Interviewer: What is the target?

Designer: ClpS from Nostocales, an adapter protein of the ATP-dependent Clp protease. Our binder, a nanobody, is modelled against a mostly helical site bordered by loops.

Interviewer: The target sequence is: MSVETIEKRSTTRKLAPQYRVLLHNDDYNSMEYVVQVLMTTVPSITQPQAISIMMEAHTNGLALVITCAQEHAEFYCETLKSHGLSSTIEPDE

The starting nanobody is: QVQLVESGGGSVQPGESLRLSCQASGRKVVYLAMAWYRQAPGKQRELVARIDLLNRIEYGDSAWGRFTISRDNTRNTVYLQMTSLNVEDTAVYYCNGEEPPKRRDEDAYQYWGRGTQVTVSS

Folding the sequences together gives this model.
Amino acid sequence: MSVETIEKRSTTRKLAPQYRVLLHNDDYNSMEYVVQVLMTTVPSITQPQAISIMMEAHTNGLALVITCAQEHAEFYCETLKSHGLSSTIEPDE
Amino acid sequence: QVQLVESGGGSVQPGESLRLSCQASGRKVVYLAMAWYRQAPGKQRELVARIDLLNRIEYGDSAWGRFTISRDNTRNTVYLQMTSLNVEDTAVYYCNGEEPPKRRDEDAYQYWGRGTQVTVSS
């Protein structure tokens, strides 16, 4: 019996690999400046969210800024660092 | 260019209320610390109220308990609600916007409106 080759068309869309953008605590920048940089760097972040992210980094040393595709995560992280903030990215699993 | 334009000033009698507005253009108020200052003839300009980027509010001694600052990010406007006005509140009221300094030891860049007159007289 011959083996038939079936062309499969995937109907499942896979997200690009996701990365977490992290903000680390620093004692150098003012809290107001950190909030402003977060809002200007990541447009989807509201003022209450930026305040919460800044406070979590201050209190716990680390905060999640956003989870997104690798290219955006790299851009956000580089932009945050260019403004003097401490940021890293890591895979979201 | 950033512009701050005050409105809502006028003449009132003691005990009455006024609401001042400050409309910003060229910069969003959500990115600034916003404040109201006032200056009466022959006196130094003094803080009336300030709301910072963390939504912390500071009131000057003369405003405590009577005035309320608020920020409407959607309308890009800052308000000063003044109640129980007295003759000592007569002054030009100025809107102020302040960029947070990048570093804690840097001077803040500031924007000023032209002011609006409030007159309280019998």

Numbering runs sequentially along each chain, without an antibody scheme. How do the two meet?

Designer: The binder's CDR1 loop lies against target Q36, M39, T40 and Q47. CDR2 covers the target's hydrophobic M31, V35 and M54 alongside E32 and Q47, while CDR3 reaches target Y28, S30 and Y33. All structures and binding outcomes here are computed, not measured. Each mutant is built from and compared with the best so far, the working design.

Interviewer: Estimate whether L53P improves, impairs or maintains binding.

Designer: It likely impairs binding severely. In CDR2, L53 rests against target E32 and Q36, and its backbone hydrogen-bonds to E32 and Q47. Proline lacks an amide hydrogen and restricts the backbone, which may explain why the mutant has no reliable placement.

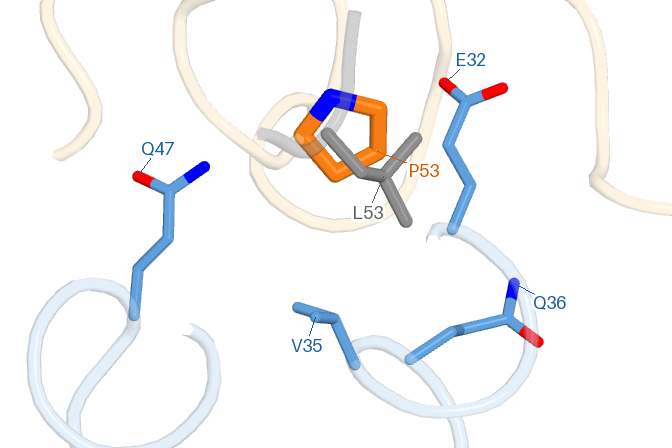
L53P overlaid on the earlier pose, with the old side chain gray, the new one orange, and target E32, V35, Q36 and Q47 blue. These views use one predicted model apiece and draw its polar contacts as dashes; the text goes by what most predictions agree on, which may be fewer bonds.

Interviewer: What is the impact of L53P/R104K on binding strength?

Designer: Predicted strength drops sharply, again without a trustworthy pose. In CDR3, R104 lies against target S30. Lysine keeps its positive charge but does not rescue the proline mutant.

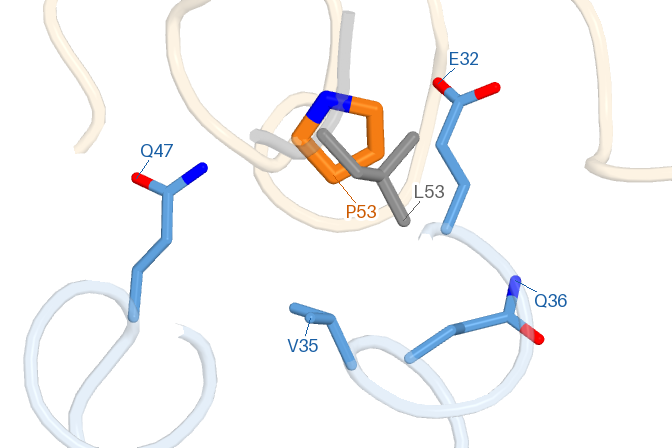
L53P superimposed on the earlier pose beside target E32, V35, Q36 and Q47.

Interviewer: True or false: with D52N/K102R, the nanobody binds less well than the working design.

Designer: False; it is predicted to bind better, and becomes the working design. In CDR2, N52 keeps the contact with target E32 while removing a negative charge beside it. In CDR3, K102 touches only target Y33, whereas R102 also packs against Y28, hydrogen-bonds to N29 and pairs backbones with S30. Binder L54 gains contact with target E32 too. Either change, or both, could be responsible.

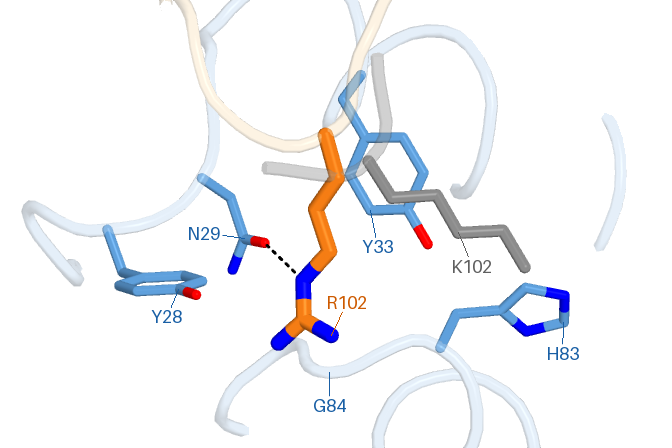
K102R among target Y28, N29, Y33, H83 and G84.

Interviewer: Your verdict on L53F/P100A: a help, a hindrance or neither?

Designer: A major predicted hindrance, leaving no dependable pose. Binder L53 and CDR3's P100 both lean on target E32 and Q36, and P100 also meets Y33. Phenylalanine may crowd that surface while alanine loosens the loop.

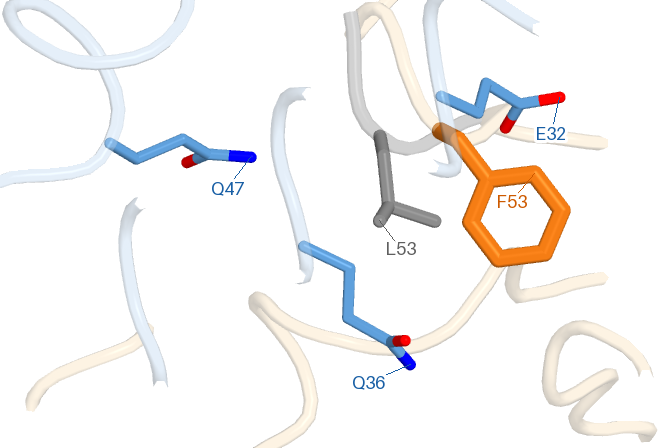
L53F laid over the earlier pose, with target E32, Q36 and Q47.

Interviewer: Is Y31L/L54A likely to harm binding?

Designer: Yes, it is likely harmful. In CDR1, L31 keeps tyrosine's backbone hydrogen bond to target Q36 and its packing against Q36 and M39, but loses T40. In CDR2, A54 gives up target M31, E32, V35 and M54 and only grazes I51, suggesting poorer hydrophobic burial. Framework N73 also loses its hydrogen bond to target Q47.

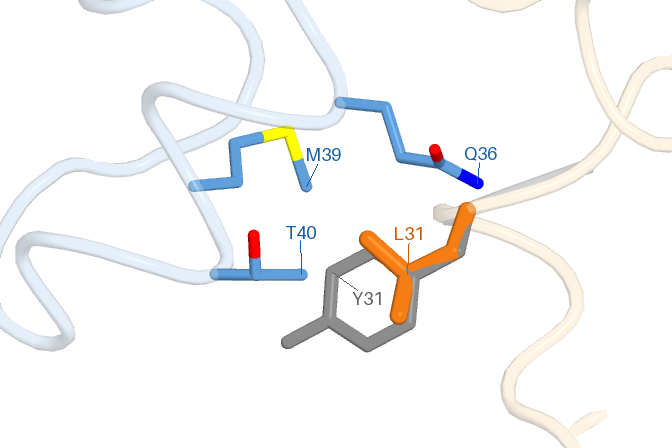
Y31L beside target Q36, M39 and T40.

Interviewer: Explain what N52T/P101I does to binding.

Designer: It impairs predicted binding. T52 no longer holds contact with target E32, and binder L53 loses its backbone hydrogen bond to that residue. In CDR3, I101 retains proline's backbone bond to target S30. Threonine's branching may disturb CDR2, though the changes are not separated.

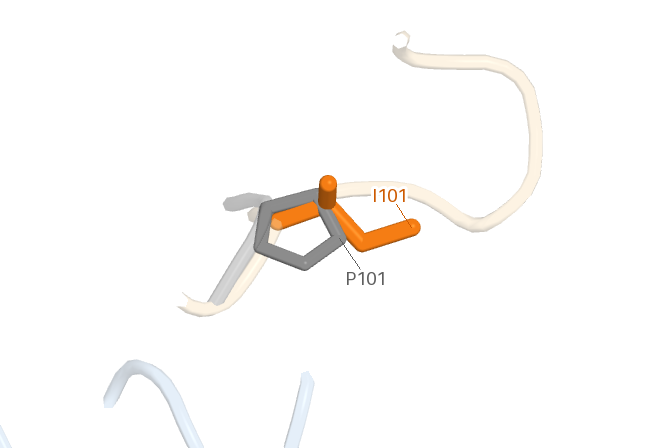
P101I, with no target residue near enough to draw.

Interviewer: Would you expect L54G/N55G to improve, impair or maintain binding?

Designer: To impair it greatly, with no convincing pose predicted. N55 only brushes target Q47 and I51, but L54 covers the hydrophobic patch. Two glycines remove that cover and probably make CDR2 too flexible.

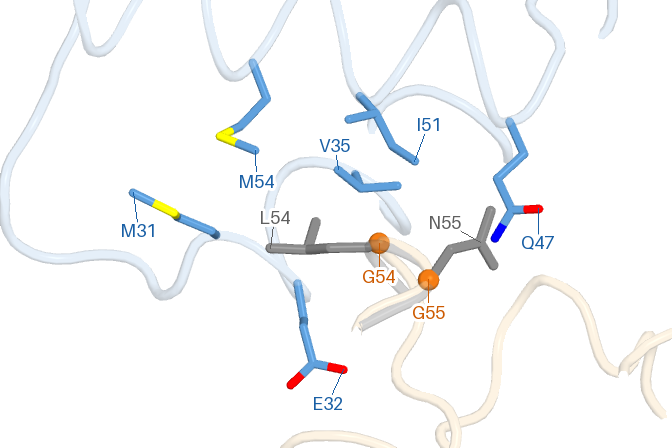
L54G/N55G on the earlier pose, with target M31, E32, V35, Q47, I51 and M54.

Interviewer: Identify the impact of R104P on binding strength.

Designer: Computed strength decreases greatly. P104 actually sits more firmly against target S30 than the arginine, which hardly reaches it, but the binder shifts position. Proline may be reshaping CDR3, so a closer local contact need not mean a better interface.

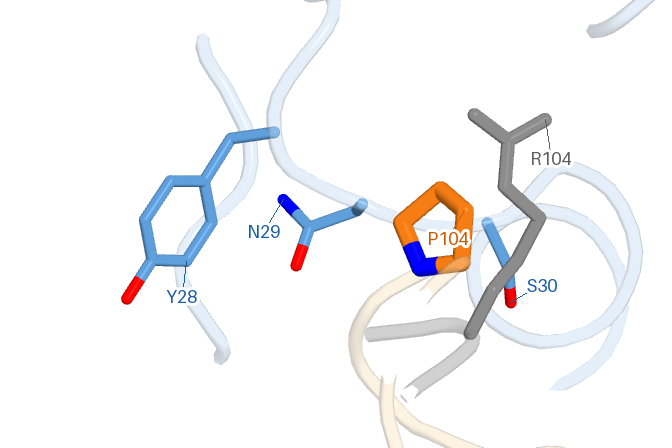
R104P near target Y28, N29 and S30.

Interviewer: True or false: R27E/L54F binds less well than the working design.

Designer: True, far less well in the prediction, which settles on no reliable pose. R27E reverses a CDR1 charge that only skims target Q36. L54F puts a rigid ring where leucine fits against target M31, V35 and M54. Crowding is plausible, but the charge reversal may contribute.

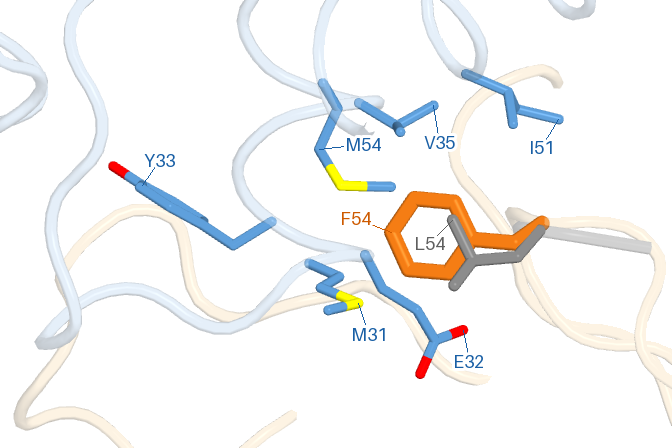
L54F overlaid on the earlier pose, with target M31, E32, Y33, V35, I51 and M54.

Interviewer: Is Y31L alone a help, a hindrance or neither?

Designer: A predicted help, and it joins the working design. L31 preserves the backbone bond to target Q36 and the packing against Q36 and M39, perhaps suiting methionine better than tyrosine does. Contact with target T40 disappears, as does binder N73's bond to Q47, so the contacts don't explain the gain. This does point to L54A as the damaging half of Y31L/L54A.

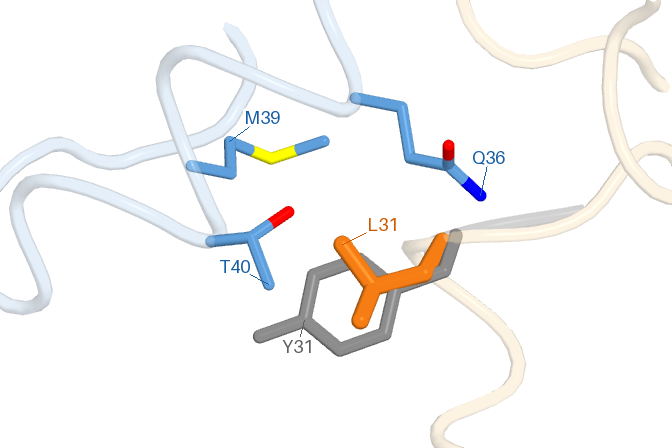
Y31L with target Q36, M39 and T40.

Interviewer: Is L31A/N52I likely to be harmful?

Designer: Yes, likely very harmful; the binder's placement becomes uncertain. Alanine may be too short to replace L31 against target Q36 and M39, while isoleucine puts a branched hydrophobic group where polar N52 meets the target's charged E32.

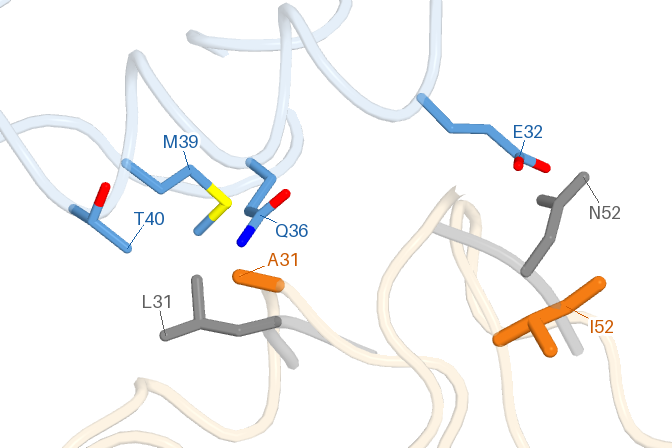
L31A/N52I with target E32, Q36, M39 and T40.

Interviewer: What does R102K/R104K do to binding?

Designer: It leaves predicted binding about unchanged, so the working design stays. K102 loses target Y28 and N29 but retains Y33 and the backbone pairing with S30. Position 104 grazes target S30 either way. Arginine's extra contacts therefore look dispensable, hinting that D52N matters in the earlier gain.

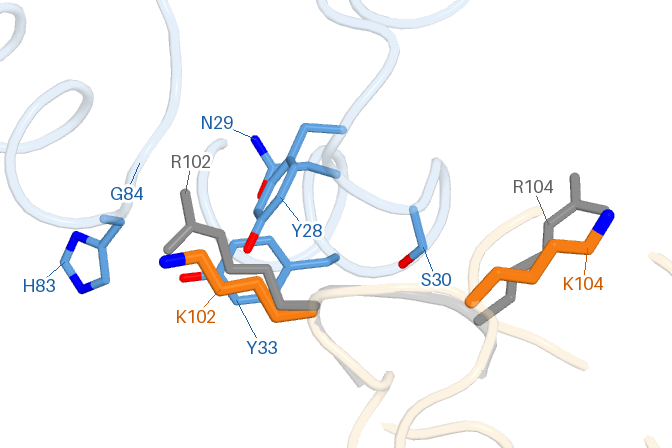
R102K/R104K with target Y28, N29, S30, Y33, H83 and G84.

Interviewer: Does L53R improve, impair or maintain binding, by your estimate?

Designer: It likely impairs binding badly, and no credible pose emerges. Arginine might seem a good partner for target E32, but its length and charge probably disrupt leucine's close fit against E32 and Q36, along with the backbone bonds there.

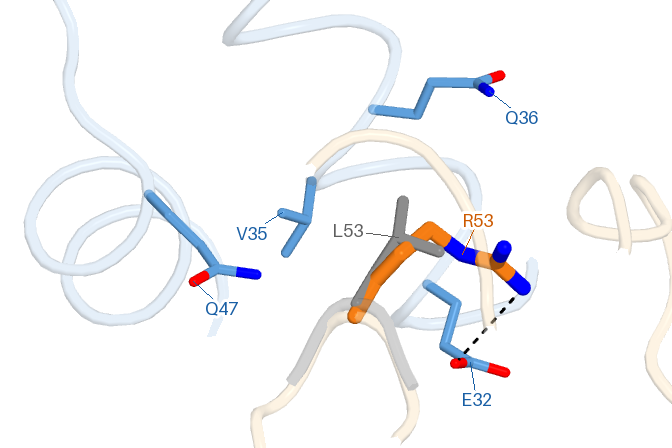
L53R beside target E32, V35, Q36 and Q47.

Interviewer: How does L54K/P100Q affect binding strength?

Designer: Modelled strength falls steeply, with no dependable placement. Lysine brings a charge to L54's hydrophobic patch, and glutamine removes P100's ring from target E32, Y33 and Q36. Either could be costly.

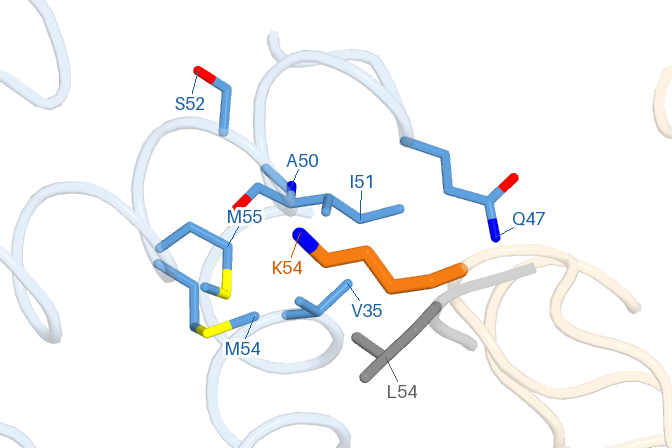
L54K laid onto the earlier pose, near target V35, Q47, I51 and M54.

Interviewer: True or false: P100A/R103K weakens binding.

Designer: True, predicted binding is much weaker. Yet A100 still touches target E32, Y33 and Q36, and CDR3's K103 keeps arginine's packing against target Y28 while adding a hydrogen bond. The contacts don't account for this; lost proline rigidity is one possibility.

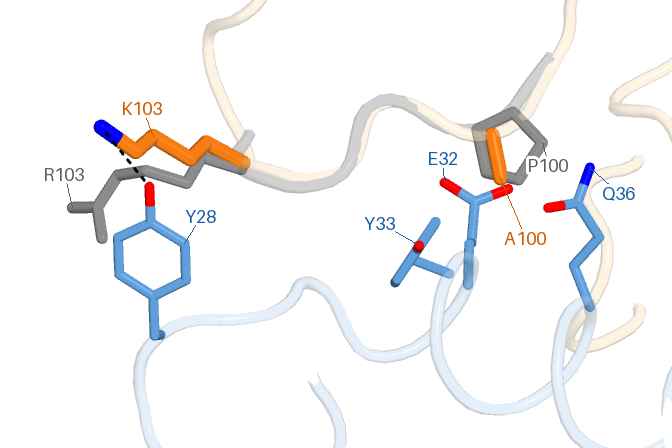
P100A/R103K with target Y28, E32, Y33 and Q36.

Interviewer: What is your verdict on N55L/R104I: help, hindrance or neither?

Designer: A help, by prediction, and both changes enter the working design. Where N55 scarcely reaches target Q47, L55 packs against Q47 and I51, and framework R71 gains a hydrogen bond to Q47. I104, like arginine, only brushes target S30. Wider hydrophobic contact from CDR2 seems the likelier cause, although no mutant isolates it.

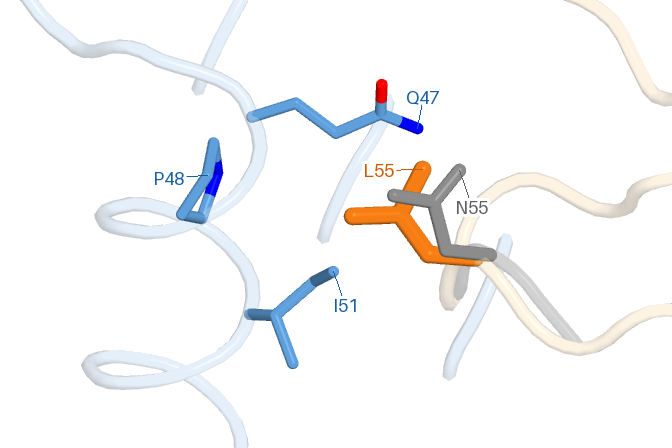
N55L beside target Q47, P48 and I51.

Interviewer: Is L54G likely to hurt binding?

Designer: Yes, it likely hurts a great deal. Leucine's packing against target M31, E32 and V35 gives way to glancing contact with Q47 and I51. Binder L53 loses its backbone bond to target E32, and binder L55 trades Q47 for E32. A new backbone bond from binder V30 to target Q47 does not compensate. L54 appears to hold its neighbours in place.

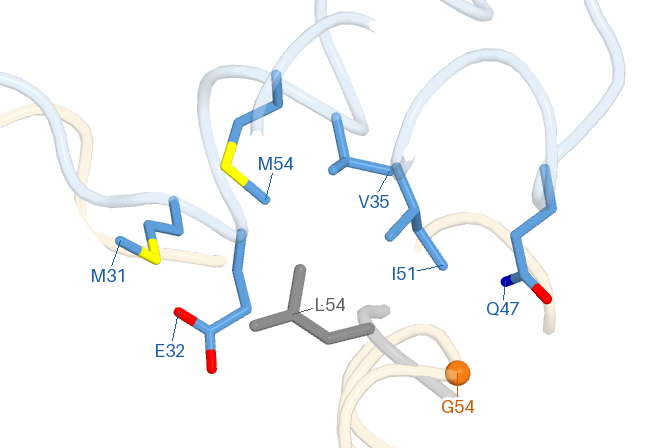
L54G with target M31, E32, V35, Q47, I51 and M54.

Interviewer: Explain the effect of E99L/R102Q.

Designer: It impairs computed binding. In CDR3, leucine cannot reproduce E99's hydrogen bond to target Q36, whereas Q102 keeps arginine's contacts. Binder V30, L31 and L54 lose packing against target Q47, Q36 and V35 respectively, although binder N73 regains its bond to Q47. The missing polar partner for Q36 is a plausible cause.

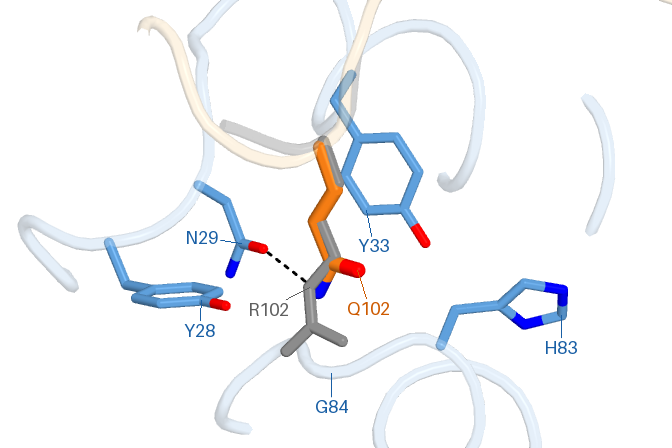
R102Q among target Y28, N29, Y33, H83 and G84.

Interviewer: Estimate whether P100F/P101V improves, impairs or maintains binding.

Designer: It likely impairs binding severely. F100 retains target E32 but loses Y33 and Q36, while V101 keeps the backbone bond to target S30. Binder N52's packing and L53's backbone bond to target E32 both vanish. Binder L31 trades target Q36 for T40, and L53 picks up target V35. Replacing both prolines may reshape CDR3 enough to disturb the other loops.

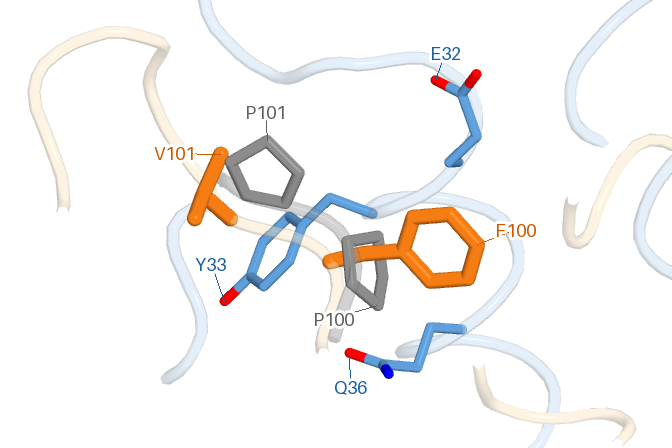
P100F/P101V beside target E32, Y33 and Q36.

Interviewer: Which design comes out best overall?

Designer: The one carrying Y31L/D52N/N55L/K102R/R104I. It is predicted to bind far better than the start, with a confidently modelled interface.

Its sequence is: QVQLVESGGGSVQPGESLRLSCQASGRKVVLLAMAWYRQAPGKQRELVARINLLLRIEYGDSAWGRFTISRDNTRNTVYLQMTSLNVEDTAVYYCNGEEPPRRIDEDAYQYWGRGTQVTVSS

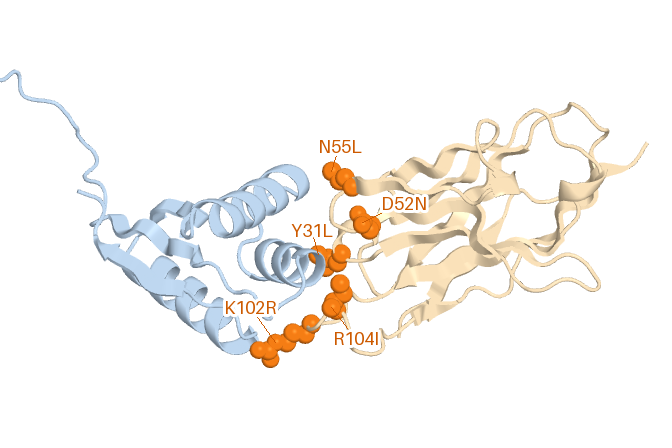
The whole final complex, with the target pale blue, the binder pale orange and side chains differing from the start as orange spheres.

Interviewer: What does this target want from a binder?

Designer: The predictions favor a run of leucines in CDR2: L53 with its backbone bonded to target E32 and Q47, L54 against target M31 and V35, and probably L55 reaching target I51. Beside target E32, they favor neutral, polar asparagine at binder position 52. In CDR1, leucine at 31 is preferred to tyrosine against target Q36 and M39.

In CDR3, they favor keeping E99 as a hydrogen-bond partner for target Q36, and P100 against target Y33, though that evidence comes from paired changes. Binder positions 101 and 102 hold target S30 through their backbones, and arginine or lysine serves at 102. Position 104 appears to accept lysine or isoleucine, but not proline.

They argue against proline or arginine at binder position 53 and against shrinking L54. Less directly, they disfavor phenylalanine at either position, lysine at 54, and threonine or isoleucine at 52.